# Side-chain swaps in an antibody Fv against a histidine kinase

The target was a histidine kinase from Thermoproteaceae, possibly a single domain of it.

Target sequence: MKAEILARKPPITATPDMRIKDVAKIMAERKIGLVVIVEKNQPDVAIGVVSERDVVRAVANNVDLNLPVKEIMSSPVITVEGEEPIWNVAKIMREHNIRHVVVTNKGKLYGVISIRDLVAEESVLKSLIEYGIPEEHRPSAD

Starting Fv, with heavy (HC) and light (LC) chains each numbered sequentially: VH: EVTLKESGPALVKPTQTLTLTCTFSGFSSSFSDISAGWIRQPPGKALEWLANIYGNDGKFYNPSLKNRLTISKDTSKNQVVLTMTNMDPVDTATYYCARSENFPFNVWGQGTMVTVSS VL: DIQMTQSPSSLSASVGDRVTITCLASEDIYNDLAWYQQKPGKAPKLLIYAAKILQSGVPSRFSGSGSGTDYTLTISSLQPEDFATYYCQQIYDLPPTFGGGTKVEIK

Structure prediction before any mutation:
Amino acid sequence: MKAEILARKPPITATPDMRIKDVAKIMAERKIGLVVIVEKNQPDVAIGVVSERDVVRAVANNVDLNLPVKEIMSSPVITVEGEEPIWNVAKIMREHNIRHVVVTNKGKLYGVISIRDLVAEESVLKSLIEYGIPEEHRPSAD
Amino acid sequence: EVTLKESGPALVKPTQTLTLTCTFSGFSSSFSDISAGWIRQPPGKALEWLANIYGNDGKFYNPSLKNRLTISKDTSKNQVVLTMTNMDPVDTATYYCARSENFPFNVWGQGTMVTVSS
Amino acid sequence: DIQMTQSPSSLSASVGDRVTITCLASEDIYNDLAWYQQKPGKAPKLLIYAAKILQSGVPSRFSGSGSGTDYTLTISSLQPEDFATYYCQQIYDLPPTFGGGTKVEIK
Repeated sequence: MKAEILARKPPITATPDMRIKDVAKIMAERKIGLVVIVEKNQPDVAIGVVSERDVVRAVANNVDLNLPVKEIMSSPVITVEGEEPIWNVAKIMREHNIRHVVVTNKGKLYGVISIRDLVAEESVLKSLIEYGIPEEHRPSAD
Repeated sequence: EVTLKESGPALVKPTQTLTLTCTFSGFSSSFSDISAGWIRQPPGKALEWLANIYGNDGKFYNPSLKNRLTISKDTSKNQVVLTMTNMDPVDTATYYCARSENFPFNVWGQGTMVTVSS
Repeated sequence: DIQMTQSPSSLSASVGDRVTITCLASEDIYNDLAWYQQKPGKAPKLLIYAAKILQSGVPSRFSGSGSGTDYTLTISSLQPEDFATYYCQQIYDLPPTFGGGTKVEIK
């Protein structure tokens, strides 16, 4: 399955100058775990992401939630092209210890895949466990 | 255990619109997250994919039939619905619904035979 | 669209025979291939997904192999209940196209 097929779209976005608390409110109201940060004049270019983990960390460290969200956002954005197989999405999540990946089409912001999307179906999880990397991409003996 | 059952007319006249309903039962996840599709098989011929609807509400259709097909979910009835317009005798087939766990089609309904004749 | 060319279209075999069925994809499908078994008057049944992973409850005499564009279903010792039509399907890209099928008949 291509990543673009599984991706949820449109992605929920915010600008880097929005307050952390307003972005957290978006997450709560929209029931989402990730907000993609874009400039107003470049809405198809992801410059950062904010996860629920990032907000929780900010609260735990007594960060002023009136500060701009760019103060806590993760950058550069970890992305996958929409044509990539979903097992590469799972590999990226493991390697970077992240629960969401931003999907791009020809470098333009397209959508988001969450770990819940990958593990919602048992057959996907089984194939990712059995085939984490296709045989032609596996290193020999290591 | 997930089970699927197709329902709809066994006989349709040419030019009429076919509506098929697939009713889901026994599923463990939210119905809104279920991905499903429709596949048909003319008598003695190969399987032909018609349409899918995904948990992300993405809808995709066979390009040769896309202007004739509409797929939707009715979450209040746990149903996936396929509508096919302008039926023709060549559309005579067994129609299956199937659950896709982000591919492949791992649970199939029993199928329903639809005959298109004047 | 990714074309799936399945061969042979039919074959005759005896109980105990080793049977192989091939599917060729028109482009790389990254092991995103399923195999189905269909008996007359019945719905298809999933046998194998991700090219080589057996679906739960499928006998171990069924195996899948291949990569890239070339994929194979093998039945190591054909049983009476295995006389059916077999279909491959690529699930990498839309539309998720089926092969033309292989009918396995009693010799």

All structures and binding effects described here came from computed models of the complex, not from measurements.

## Trial 1: HC Y54L

Applied to the starting design, HC Y54L was predicted to favor binding. In CDR-H2, tyrosine had rested against target M1 and I5, whereas the smaller leucine only grazed target I5 and L6. Lighter contact did not itself explain the gain, which may have come from an accompanying shift in pose. This variant became the running best.

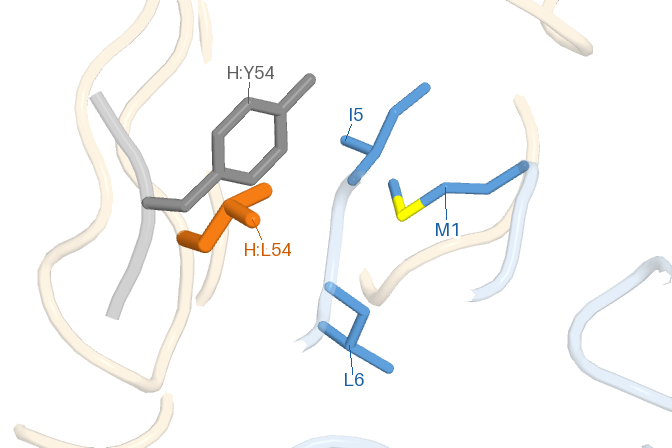
HC Y54L beside target M1, I5 and L6, with the old side chain gray, the new one orange and target residues blue. Here and below, any dashes link polar atoms that lie close in one sampled model; the text follows the consensus of the predictions, so the two can differ.

## Trial 2: HC N102L

For predicted binding, HC N102L was inconsequential. The CDR-H3 asparagine had touched target M1 and hydrogen-bonded to the backbone of target D117 and L118. In a shifted pose, leucine lay against target M1, L6 and L118, so nonpolar packing may have offset the lost bonds. The swap was not kept.

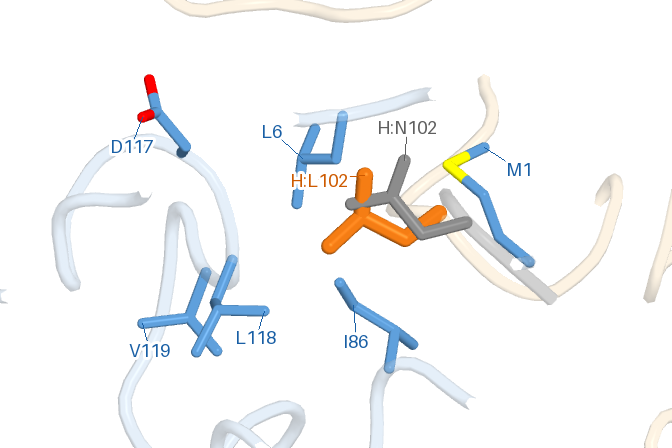
HC N102L among target M1, L6, D117 and L118.

## Trial 3: HC N102I

After HC N102I, computed affinity held, and the running best stood. Isoleucine met target M1, I86 and E121 and formed a backbone hydrogen bond with the last. As the pose moved, HC E101 bonded to the backbone of target S123 but approached the like-charged target E122, perhaps with opposing effects.

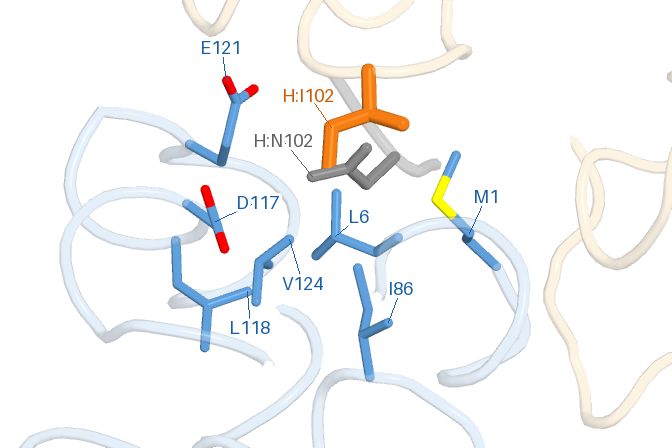
HC N102I with target M1, I86, D117, L118 and E121.

## Trial 4: HC N102Y

HC N102Y moved predicted binding in neither direction and was set aside. The ring contacted target M1, L6, E121 and V124 in an altered pose, and a hydrogen bond to the target D117 backbone remained. HC E101 bonded to the target S123 backbone but neared target E121, where repulsion may have tempered any benefit.

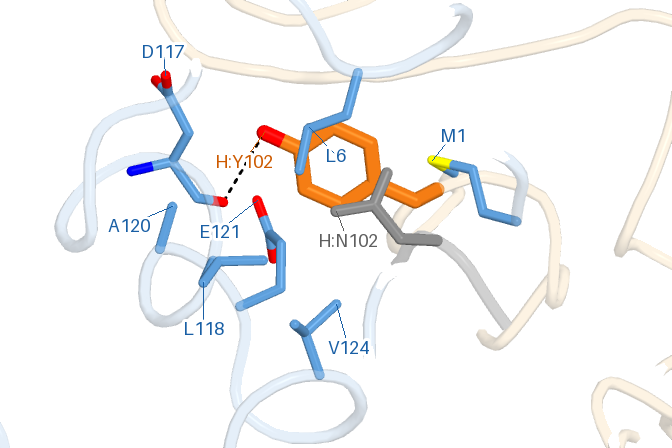
HC N102Y near target M1, L6, D117, E121 and V124.

## Trial 5: LC I91Y

The model suggested that LC I91Y left affinity higher than before. Both residues at this CDR-L3 position made the same backbone-to-backbone hydrogen bond with target M1, so direct contacts did not explain the improvement. The bulkier ring may have acted through the pose, which shifted and brought HC E101 against target E122. The swap joined HC Y54L in the running best.

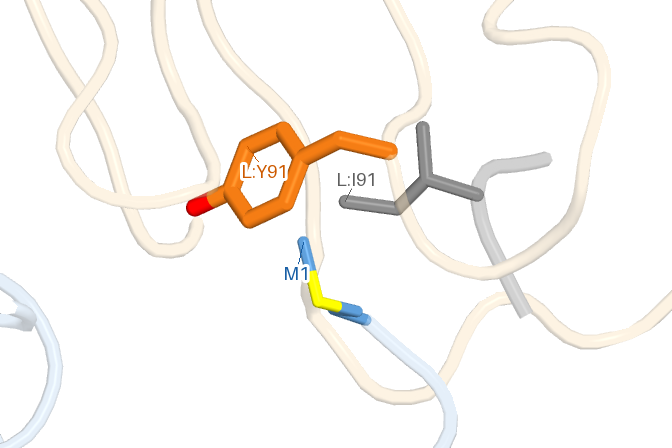
LC I91Y next to target M1.

## Trial 6: LC D93Y

Applied to the running best, LC D93Y strongly disfavored predicted binding and was rejected. The CDR-L3 aspartate had lain against target K2 in a salt bridge, which neutral tyrosine cannot form. Losing that charge pair was a plausible cause, but the variant could not be placed reliably on the target, leaving its contacts unknown.

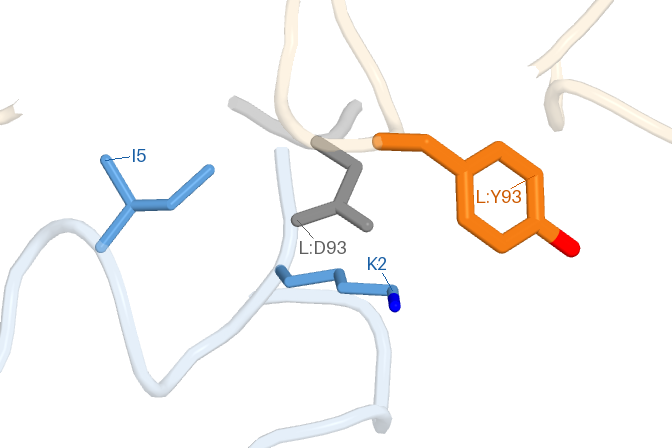
LC D93Y with target K2 and I5.

## Trial 7: HC F103T

For modelled binding, HC F103T was harmful. The CDR-H3 phenylalanine had pressed against target M1, while the short, polar threonine found no lasting partner. New contacts from LC N31 and A50 to target Y131 apparently could not replace hydrophobic packing on the methionine. Phenylalanine stayed.

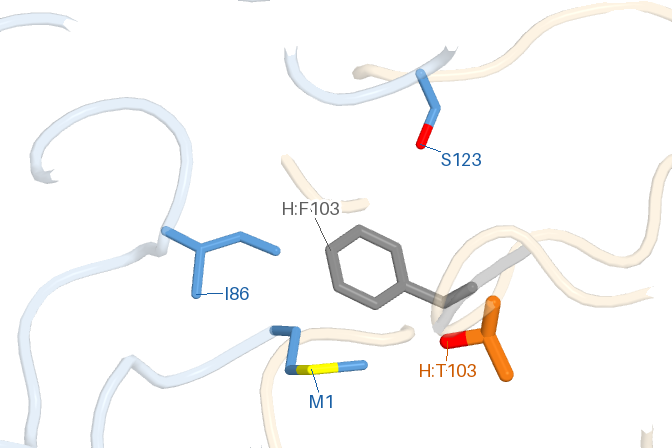
HC F103T near target M1, I86 and S123.

## Trial 8: LC Y30L

As a result of LC Y30L, predicted affinity fell sharply. Leucine in CDR-L1 contacted target P85, but the backbone hydrogen bond with target W87 disappeared. The pose also moved, breaking hydrogen bonds from HC N56, LC Y91 and LC Y92 to target L6, M1 and E83, respectively. The tyrosine, which was retained, probably helped to seat the whole Fv.

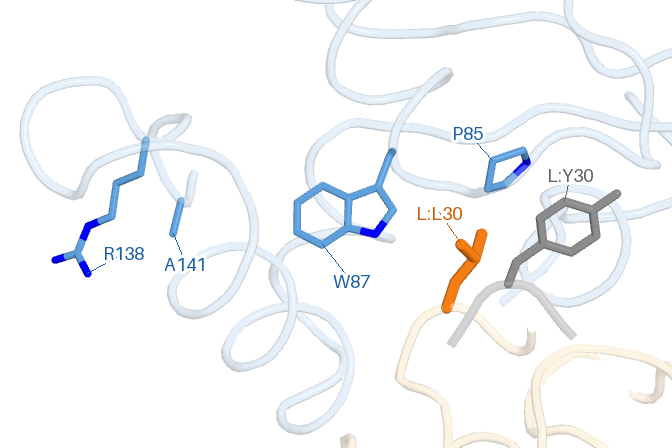
LC Y30L beside target P85 and W87.

## Trial 9: HC N56W

With HC N56W, the direction of predicted binding was downward. Tryptophan preserved this CDR-H2 position's contact with target R8 but lost the hydrogen bond to the target L6 backbone. A small amide seemed to suit that stretch of main chain better than a bulky ring, and the swap was dropped.

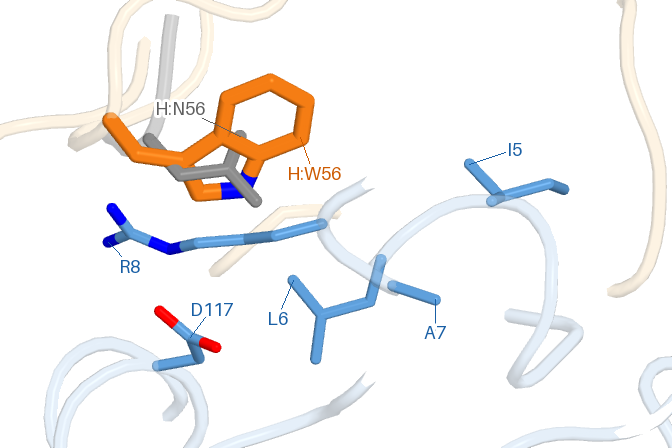
HC N56W alongside target L6, A7 and R8.

## Trial 10: HC F31L + HC N102L + LC Y91F

The model suggested that HC F31L + HC N102L + LC Y91F left affinity lower than before. HC position 31, in CDR-H1, had no stable target contact either way. HC L102 reached target V124 but lost the backbone hydrogen bond that asparagine now made with target E121. LC F91 merely brushed target M1, without the former backbone bond, while LC K52 gained a salt bridge to target E130. No single swap could be blamed, and none was kept.

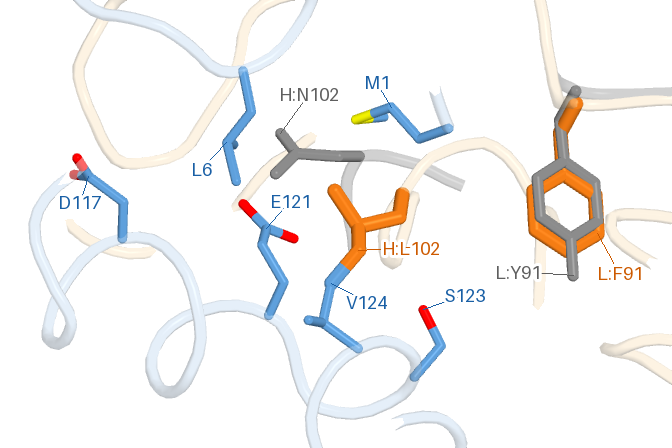
HC N102L and LC Y91F with target M1, E121 and V124.

## Trial 11: LC I53E

Applied to the running best, LC I53E was binding-neutral in the prediction and was not adopted. The CDR-L2 isoleucine had leaned on helical target residues S127 and Y131, whereas glutamate only skimmed target E136 and H137. In the shifted pose, HC E101 left the like-charged target E122 and HC G55 bonded to target E121, possibly compensating for the lost packing.

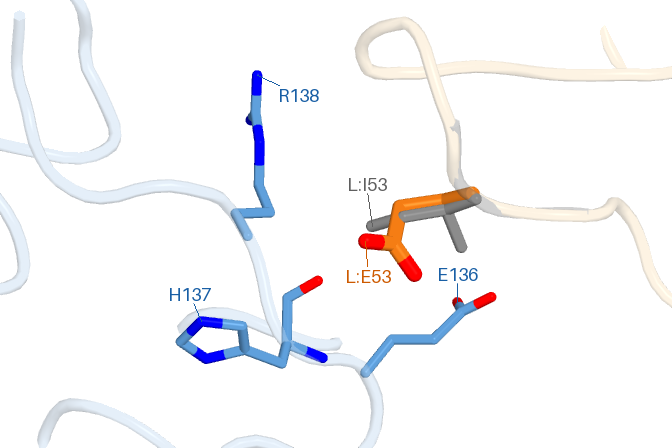
LC I53E near target E136, H137 and R138, with the old binder laid onto the new pose.

## Trial 12: HC F60M

For predicted binding, HC F60M was very harmful. Both CDR-H2 side chains contacted target I5, so that contact alone did not explain the drop. Elsewhere, HC N56 lost its bond to the target L6 backbone and HC E101 approached the like-charged target E121. The rigid ring may have supported this region better than flexible methionine, and it stayed.

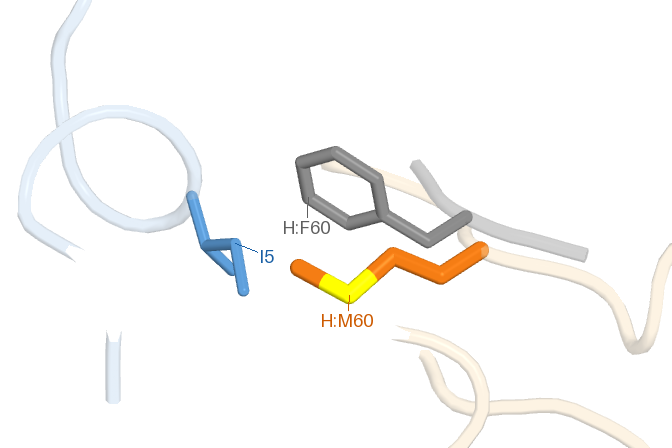
HC F60M against target I5.

## Trial 13: HC N102I + LC Y91F + LC L94I

As a result of HC N102I + LC Y91F + LC L94I, computed affinity decreased. HC I102 touched target M1 and V124 but gave up the backbone hydrogen bond with target E121. In CDR-L3, LC F91 still bonded to target M1 and LC I94 still met target I5. The set was discarded. As in trial 10, it replaced both HC N102 and LC Y91, but neither trial isolated the cause.

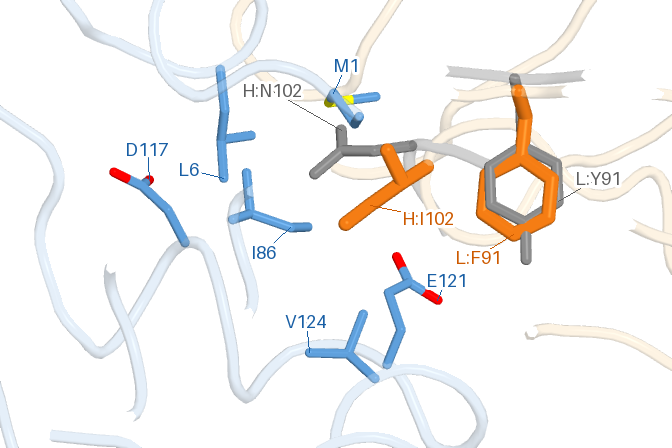
HC N102I and LC Y91F among target M1, E121 and V124.

## Trial 14: LC D28Q + LC Y30M + LC N31Q

Together, LC D28Q + LC Y30M + LC N31Q sent predicted binding downward and were not carried forward. Within CDR-L1, position 28 still lacked a steady partner, and position 31 traded a faint touch on target H137 for one on target Y131. LC M30 met target P85 without the bond to target W87. This echoed trial 8, although the other swaps could have contributed.

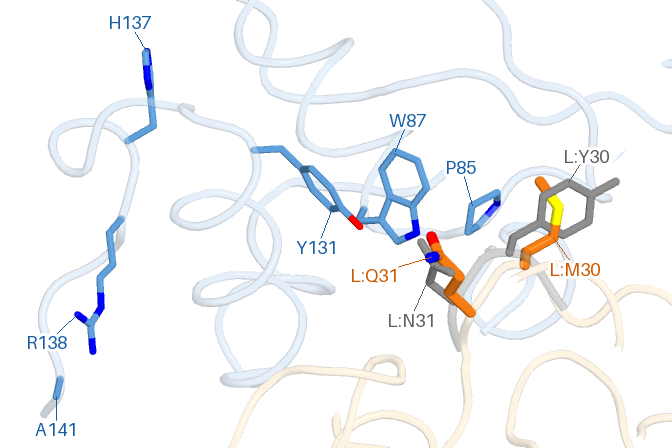
LC Y30M and LC N31Q with target P85, W87, Y131 and H137.

## Trial 15: HC G58R + HC F103M + HC P104I

The model suggested that HC G58R + HC F103M + HC P104I raised affinity. In CDR-H2, where glycine had made no consistent contact, the long arginine lay against target L6 and hydrogen-bonded to the backbone of target I5 and L6, while HC N56 lost its own bond there. HC M103 maintained packing on target M1, unlike the earlier threonine, and HC I104 grazed target S123 as proline had.

Arginine donates hydrogen bonds well to the free carbonyls at a helix end, offering a plausible explanation, but it was never tested alone. All three swaps entered the running best.

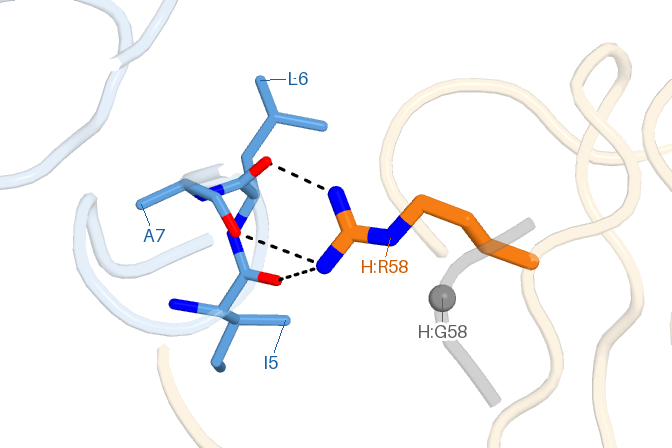
HC G58R beside target I5, L6 and A7.

## Trial 16: LC I53L

Applied to the running best, LC I53L was predicted to be binding-neutral and was not kept. Isoleucine had lightly touched target K126, S127 and E130, while leucine settled against target S127. Along with the glutamate result, this suggested a tolerant position.

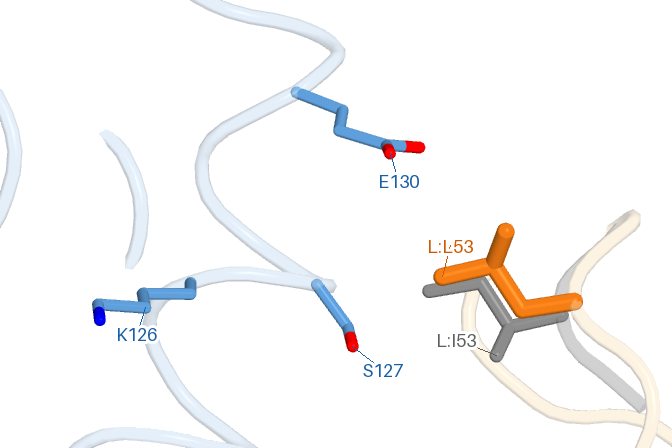
LC I53L alongside target K126, S127 and E130.

## What this target wants from a binder

The overall best design carried HC Y54L + HC G58R + HC F103M + HC P104I + LC I91Y. Its predicted binding was far better than that of the start, with moderate confidence in the modelled interface.

Final sequence: VH: EVTLKESGPALVKPTQTLTLTCTFSGFSSSFSDISAGWIRQPPGKALEWLANILGNDRKFYNPSLKNRLTISKDTSKNQVVLTMTNMDPVDTATYYCARSENMIFNVWGQGTMVTVSS VL: DIQMTQSPSSLSASVGDRVTITCLASEDIYNDLAWYQQKPGKAPKLLIYAAKILQSGVPSRFSGSGSGTDYTLTISSLQPEDFATYYCQQYYDLPPTFGGGTKVEIK

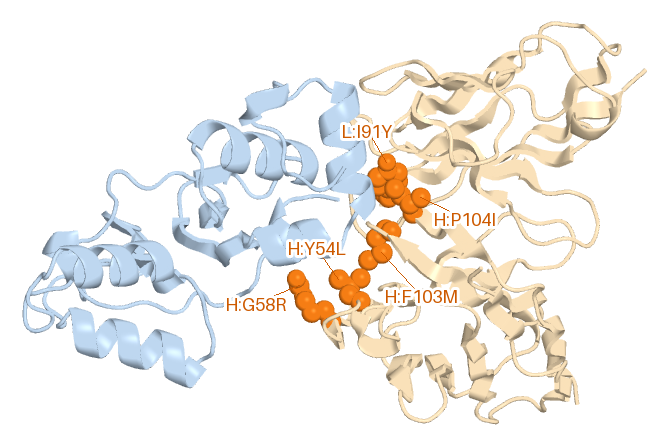
The whole final complex, with the target pale blue, the binder pale orange and side chains that differ from the start as orange spheres.

The predictions favored a binder that gripped the first residues of the target chain. Target M1 took hydrophobic packing from phenylalanine or methionine at HC 103, plus hydrogen bonds from LC D32 and Y91. Target K2 paired with the acidic LC D93, and target I5 lay against aromatic HC F60 and aliphatic LC L94. The backbone around target L6 suited a hydrogen-bond donor, either HC N56 or HC R58. Aromatic LC Y30 and Y92 held a second patch at target E83, P85 and W87.

The models also preferred leucine to tyrosine at HC 54 and tyrosine to isoleucine at LC 91, for reasons the contacts left unclear. Single swaps at HC 102 and LC 53 were tolerated without gain. The predictions argued against a small polar residue at HC 103, a bulky ring at HC 56 and, most strongly, giving up the aspartate at LC 93 or the aromatic rings at LC 30 and HC 60.